# Changing a nanobody against a Planctomycetota nucleotidyl transferase domain

The surface this nanobody covers is built from strands, helices and the loops between them, and it mixes hydrophobic side chains with charged ones. It belongs to a polymerase nucleotidyl transferase domain-containing protein from Planctomycetota.

Target sequence: MATARRICLETVTDPRYEIFLFGSRARGHCDHGSDVDIGIAGPEPLPGGISHLLWLLTESDVPWRCQVVDFALVTDEAFRQHAHEGREIWRAAH

Starting nanobody: EVQLVESGGGVVQPGGSLRLSCVASRITFPLQLMAWYRQTPGNQRDWLATILLFGSTFYADSVKGRFTVSRDNAKNTVYLQMNSLRPEDTALYYCRDLNLDYWGQGTLVTVSS

The two are predicted to dock like this:
């Protein structure tokens, strides 16, 4: 977990972007095989997209599969609200 | 341009089951955020479930425990397994790419005795 958090913070350096853990791991309802669901939220879609970050996480020694969601691109409020419940903030937006 | 095609709808009795499929084509990589919605006449489309690329799932309270979303990335297909169907589940069911706002054409599910 700490390695995934570090990679995200080092890659998404713009302080306007909030970075957080969501899904089953954030809610504490996961097993050892659960994916790591990472959210990014800022005033606009992350410049350059999430592909570079996802590649860095995939090529790292993180023992879990990581998924990254750019919430500026999410077009559904019901899903957004559901995903934001119980999330763990890694970096708040400034 | 991504194309999404739903299938598997039909008529089923209350308490029955159906499995819907959503096949994505004209893609280079599996789509990251896929969701199922349903719509009854005169109403907005309701979000039901979302599945992320590696299988994390999220459900609306109204279907949690009865519906299961899954995916087969090798086939570019997302599934919705619907169990314990009720007459109020009668609707047009859509899959959607939540990032690119692409919708399928819908598949009709009718639950009646």

All structures here, and all verdicts on whether a change helps, harms or preserves binding, are computed rather than measured. Residues are numbered sequentially along each chain, not by an antibody scheme. Each round modifies the current lead, the best design so far.

## Round 1: G55K + F58D

Both changes fall in CDR2, the nanobody's second binding loop. G55 only grazes target D35, while F58 rests against target F22, G23, F79 and H82.

The pair scores below the starting design and is dropped. The variant cannot be placed reliably on the target. Putting a carboxylate among aromatic rings is a likely cost, though losing the flexible glycine may also matter.

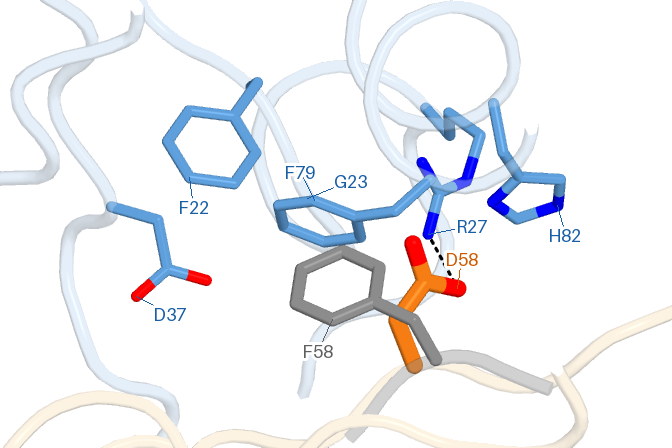
F58D beside target F22, G23, R27, D37, F79 and H82, with the old side chain gray, the new one orange and target residues blue. These views use one predicted model apiece and draw its polar contacts as dashes; only those that persist from model to model count as bonds in the text.

## Round 2: F54V

In CDR2, F54 lays its ring against target D35, R65 and C66. Valine is smaller but still hydrophobic.

The change is predicted to be neutral, so the starting design stays. V54 touches target D35 and Q67 and makes a backbone hydrogen bond to R65. An aromatic ring appears dispensable here.

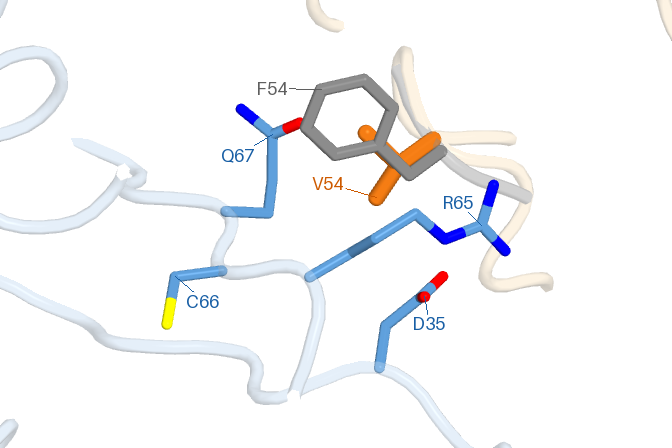
F54V with target D35, R65, C66 and Q67.

## Round 3: L33V + S56P

L33 in CDR1 contacts target V69, and S56 in CDR2 hydrogen-bonds to target D37.

This variant comes out behind in the prediction and is set aside, with no dependable model of its complex. Proline removes the hydroxyl that serves D37 and restricts the backbone, a plausible cause, although the two changes are not separated.

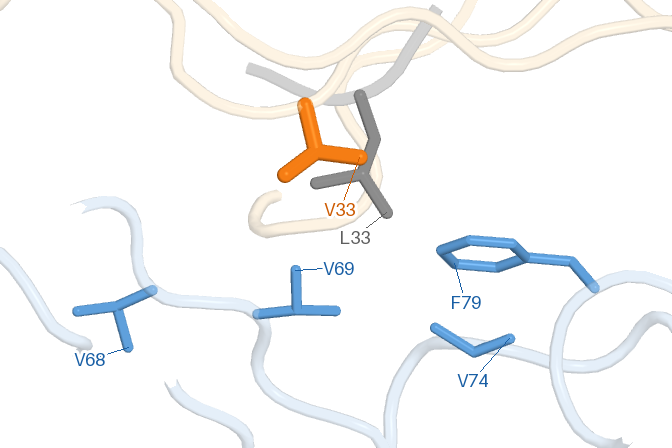
L33V with target V68, V69, V74 and F79.

## Round 4: F54L

Binder F54, still against target D35, R65 and C66, now becomes leucine.

The modelled interaction gets stronger, and this design becomes the current lead. L54 touches target D35, R65 and Q67, with backbone hydrogen bonds to the last two. Leucine may let the loop settle against the target better than a rigid ring does, while reaching farther than valine.

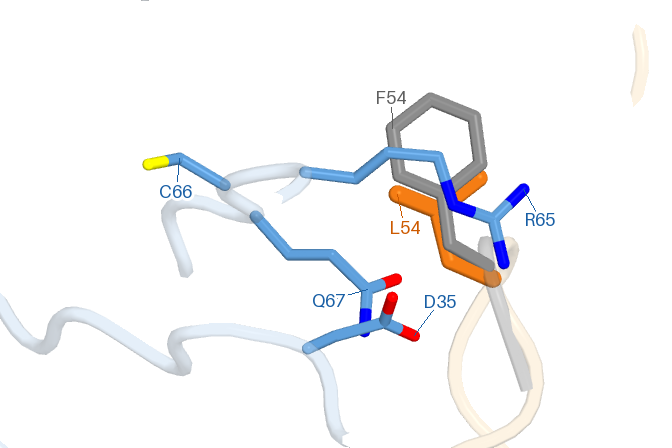
F54L with target D35, R65, C66 and Q67.

## Round 5: N99L

N99, a polar residue in CDR3, makes only glancing contact with target L73.

Leucine is superior by the score and is carried forward. It nestles against target L73 and V74, although binder L52 loses its contact with target V69. The likely gain is the burial of nonpolar surface, which asparagine's amide covers poorly.

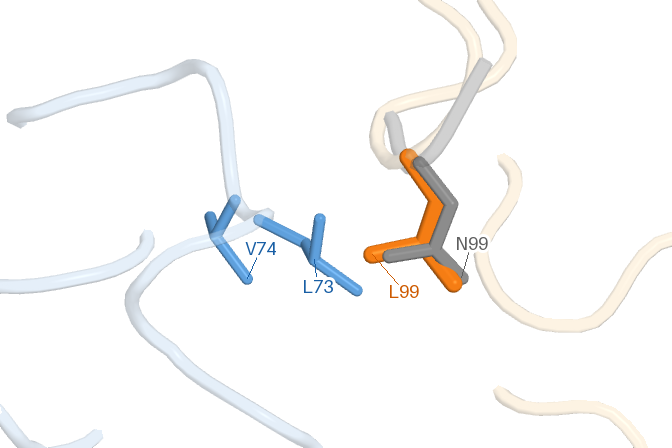
N99L with target L73 and V74.

## Round 6: T28P

T28 lies in CDR1 and has no lasting contact with the target.

The change is predicted to be deleterious, and threonine stays. Proline makes no lasting contact either. Binder L52 regains target V69, but binder Q32 loses its hydrogen bond to the backbone of target V68. Proline may reshape CDR1 and so affect the interface from a distance.

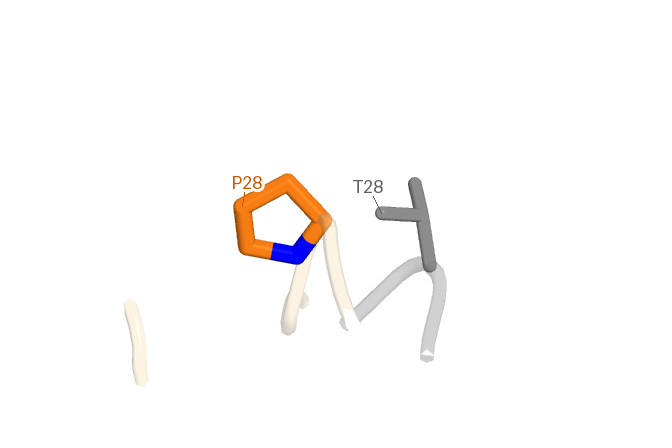
T28P, with no target residue near enough to draw.

## Round 7: F58Y

This change adds a hydroxyl to the CDR2 ring that sits among target F22, G23, F79 and H82.

Tyrosine scores below the current lead and is not kept. It preserves those contacts and adds a hydrogen bond to target D37, while binder L54 loses touch with target D35. An extra hydrogen bond need not be a net gain: this one may not repay the cost of taking the hydroxyl out of water.

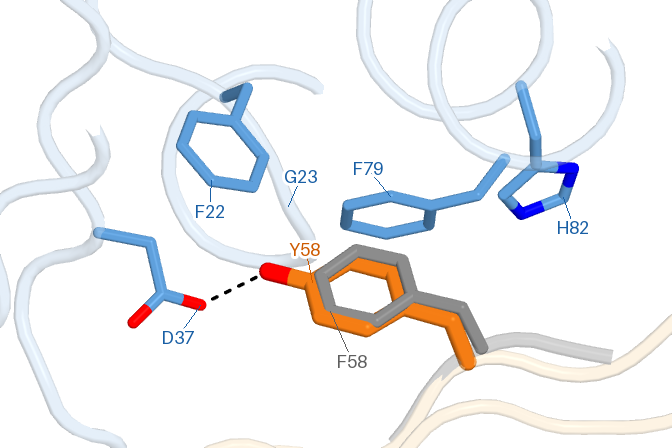
F58Y with target F22, G23, D37, F79 and H82.

## Round 8: Q32N

Q32 in CDR1 hydrogen-bonds to the backbone of target V68. Asparagine carries the same amide on a side chain one carbon shorter.

The modelled interaction gets weaker, so glutamine remains. N32 has no stable contact, probably because it cannot reach. A new contact between binder L98 and target D76 evidently does not compensate.

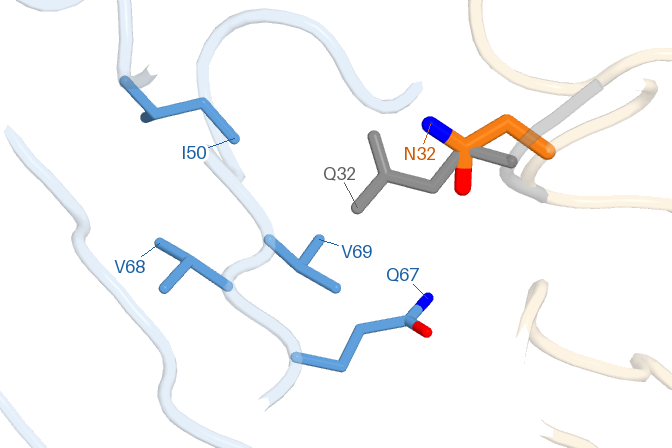
Q32N with target I50, Q67, V68 and V69.

## Round 9: L52N + L98M

L52 in CDR2 lies against target F22 and Q67. L98 in CDR3 touches target F79 and makes backbone hydrogen bonds with target T75.

The pair comes out far behind in the prediction and is discarded. No trustworthy placement emerges. Asparagine may leave target F22 without a nonpolar partner, and methionine may fit differently against F79; either could be responsible.

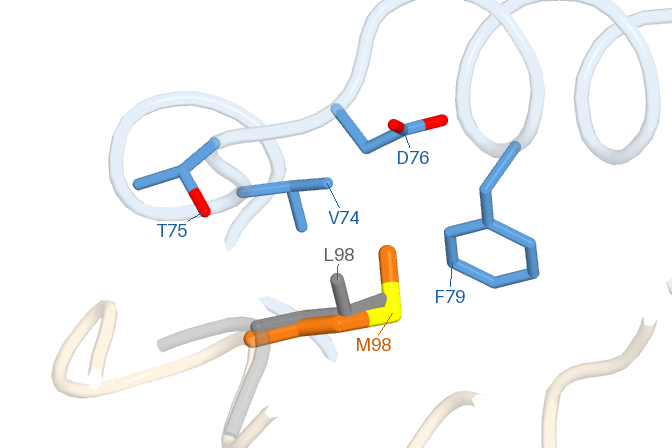
L98M, laid onto the earlier design's pose, with target V74, T75, D76 and F79.

## Round 10: L52R + F58Y

Both CDR2 residues touch target F22. L52 also meets target Q67, and F58 meets target G23, F79 and H82.

By the score this variant is far inferior, and the current lead stands. Its position on the target is uncertain. F58Y alone costs less in round 7, which suggests that a long, charged arginine at position 52 adds to the damage.

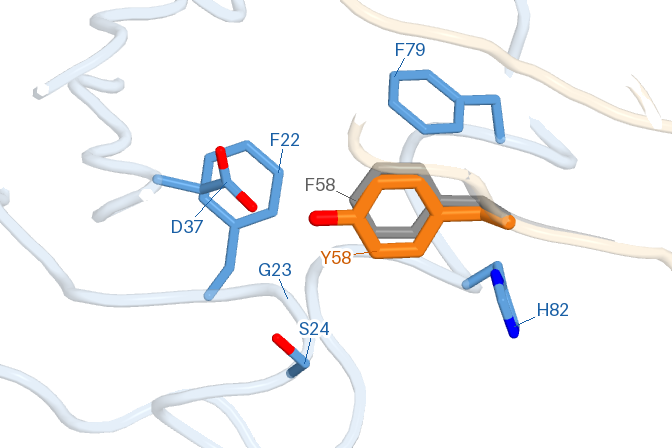
F58Y, laid onto the earlier design's pose, with target F22, G23, S24, D37, F79 and H82.

## Round 11: L52T

Here binder L52, the neighbour of target F22 and Q67, changes alone.

Threonine scores far below leucine and is rejected. There is no reliable complex to inspect, but this time the loss belongs to position 52. A short, partly polar side chain probably cannot fill the space beside F22.

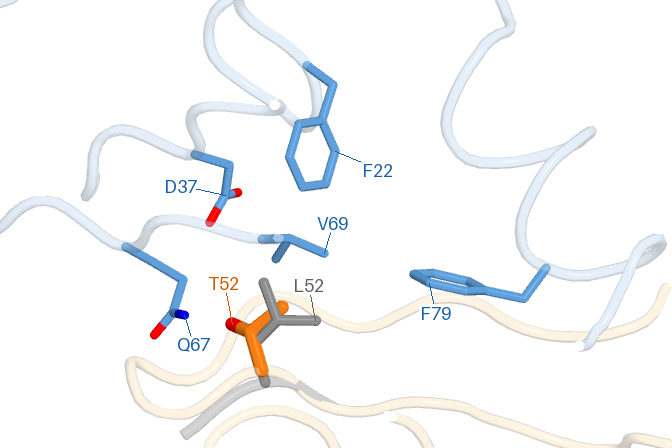
L52T with target F22, D37, Q67, V69 and F79.

## Round 12: L31P + S56T

L31 in CDR1 has no consistent contact with the target. In the current lead, S56 in CDR2 hydrogen-bonds to target D37 and Q67.

Together the changes are predicted to be beneficial, and both are kept. P31 stays off the target, while T56 retains the bond to D37 and also presses against it. Binder W47 gains contact with target D76, and binder F58 with target A83. Threonine's methyl may tighten the fit and proline may steady CDR1, but neither can be credited alone.

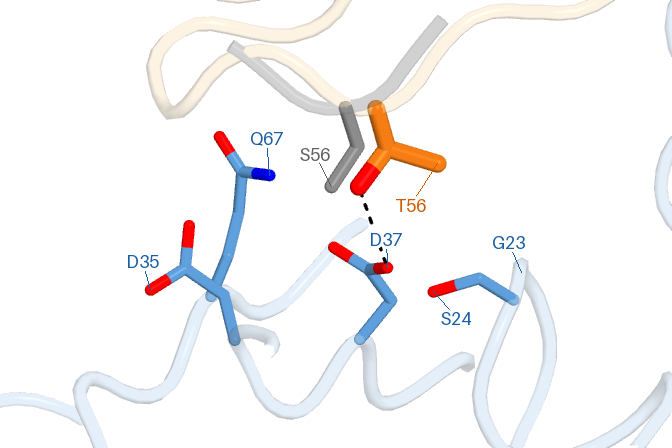
S56T with target G23, S24, D35, D37 and Q67.

## Round 13: L33V + D101N

L33 in CDR1 now contacts target V69 and F79. D101 in CDR3 has no steady partner on the target.

The pair comes out ahead in the prediction and joins the current lead. V33 only brushes V69 and F79, and N101 makes no lasting contact. Elsewhere, binder Q32 gains a backbone hydrogen bond to target Q67, and binder L52 and L98 reach target D37 and V74, respectively. Binder R96 loses a salt bridge with target D76.

The interface may have resettled, though the contacts do not clearly explain the gain. L33V also appears in the losing pair of round 3, a reminder that a pair's result says little about either member.

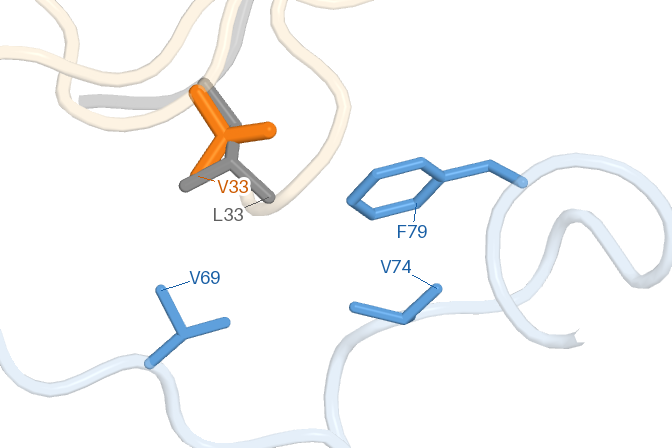
L33V with target V69, V74 and F79.

## Round 14: L52E + T57L

Within CDR2, L52 now sits against target F22 and D37, and T57 makes a backbone hydrogen bond to target R27.

The modelled interaction gets much weaker, and neither change is kept. The variant has no convincing placement. Glutamate would put a negative charge next to both a hydrophobic ring and acidic D37, a likely penalty, though T57L may contribute.

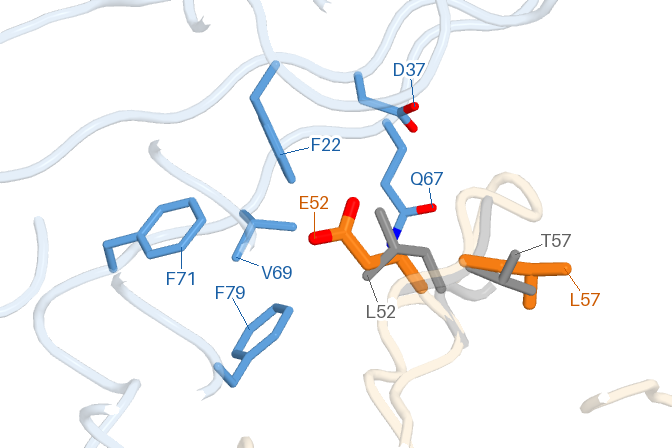
L52E + T57L, laid onto the earlier design's pose, with target F22, D37, Q67, V69, F71 and F79.

## Round 15: R96T

R96, at the base of CDR3, hydrogen-bonds to target T75.

Threonine is predicted to be strongly deleterious, so arginine stays. T96 holds no stable contact with the target. It can form hydrogen bonds too, but it seems too short to bridge this gap.

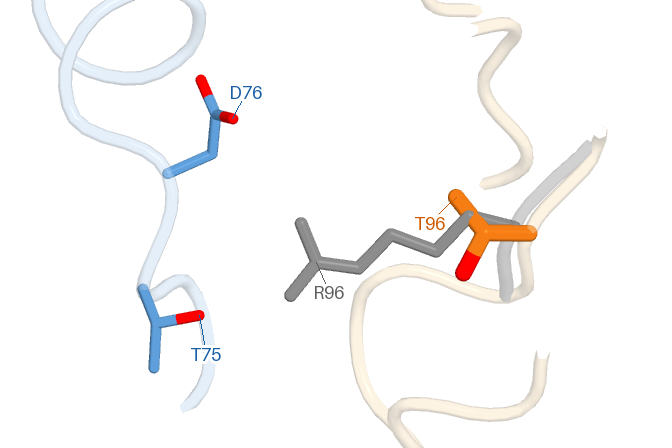
R96T with target T75 and D76.

## Round 16: L99K

L99 in CDR3 rests against target L73. Lysine offers a longer chain ending in a positive charge.

The variant scores far below the current lead and is dropped. Its complex cannot be modelled with confidence. Both asparagine and lysine trail leucine here, which suggests that this patch prefers a nonpolar partner.

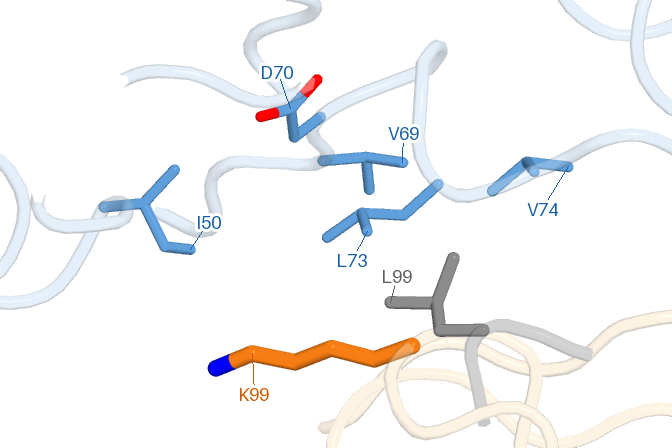
L99K with target I50, V69, D70, L73 and V74.

## The final design: L31P + L33V + F54L + S56T + N99L + D101N

The best design is the one from round 13, which comes out far ahead of the starting nanobody and has a confidently predicted interface.

Final sequence: EVQLVESGGGVVQPGGSLRLSCVASRITFPPQVMAWYRQTPGNQRDWLATILLLGTTFYADSVKGRFTVSRDNAKNTVYLQMNSLRPEDTALYYCRDLLLNYWGQGTLVTVSS

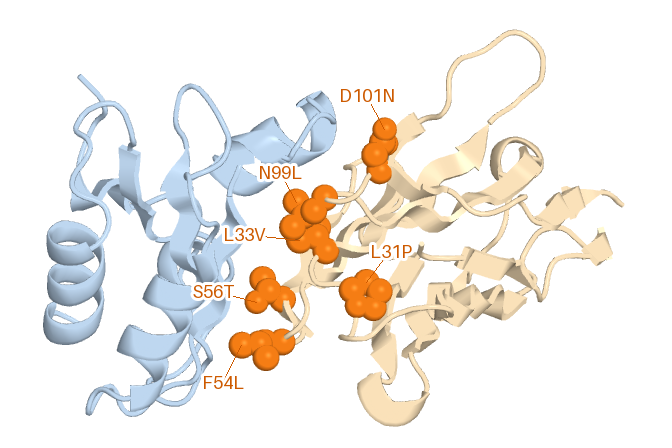
The whole final complex, with the target pale blue, the binder pale orange and side chains that differ from the start as orange spheres.

## What this target wants from a binder

The predictions favor a hydrophobic centre over target F22 and F79. Binder L52 and F58 cover F22, while F58, L98 and the unvaried framework residues W47 and T50 surround F79. Beyond that centre, leucine is the preferred residue among those tried at binder position 54, beside target R65 and Q67, and at position 99, against target L73.

The favored polar contacts appear to depend on reach: glutamine at binder position 32 for the target strand around Q67, arginine at 96 for target T75, and a small hydroxyl side chain at 56 for target D37.

Above all, the predictions argue against polar or charged residues at binder positions 52 and 99, and against shortening R96. They also disfavor a shorter amide at 32, added polarity at 58 and proline at 28.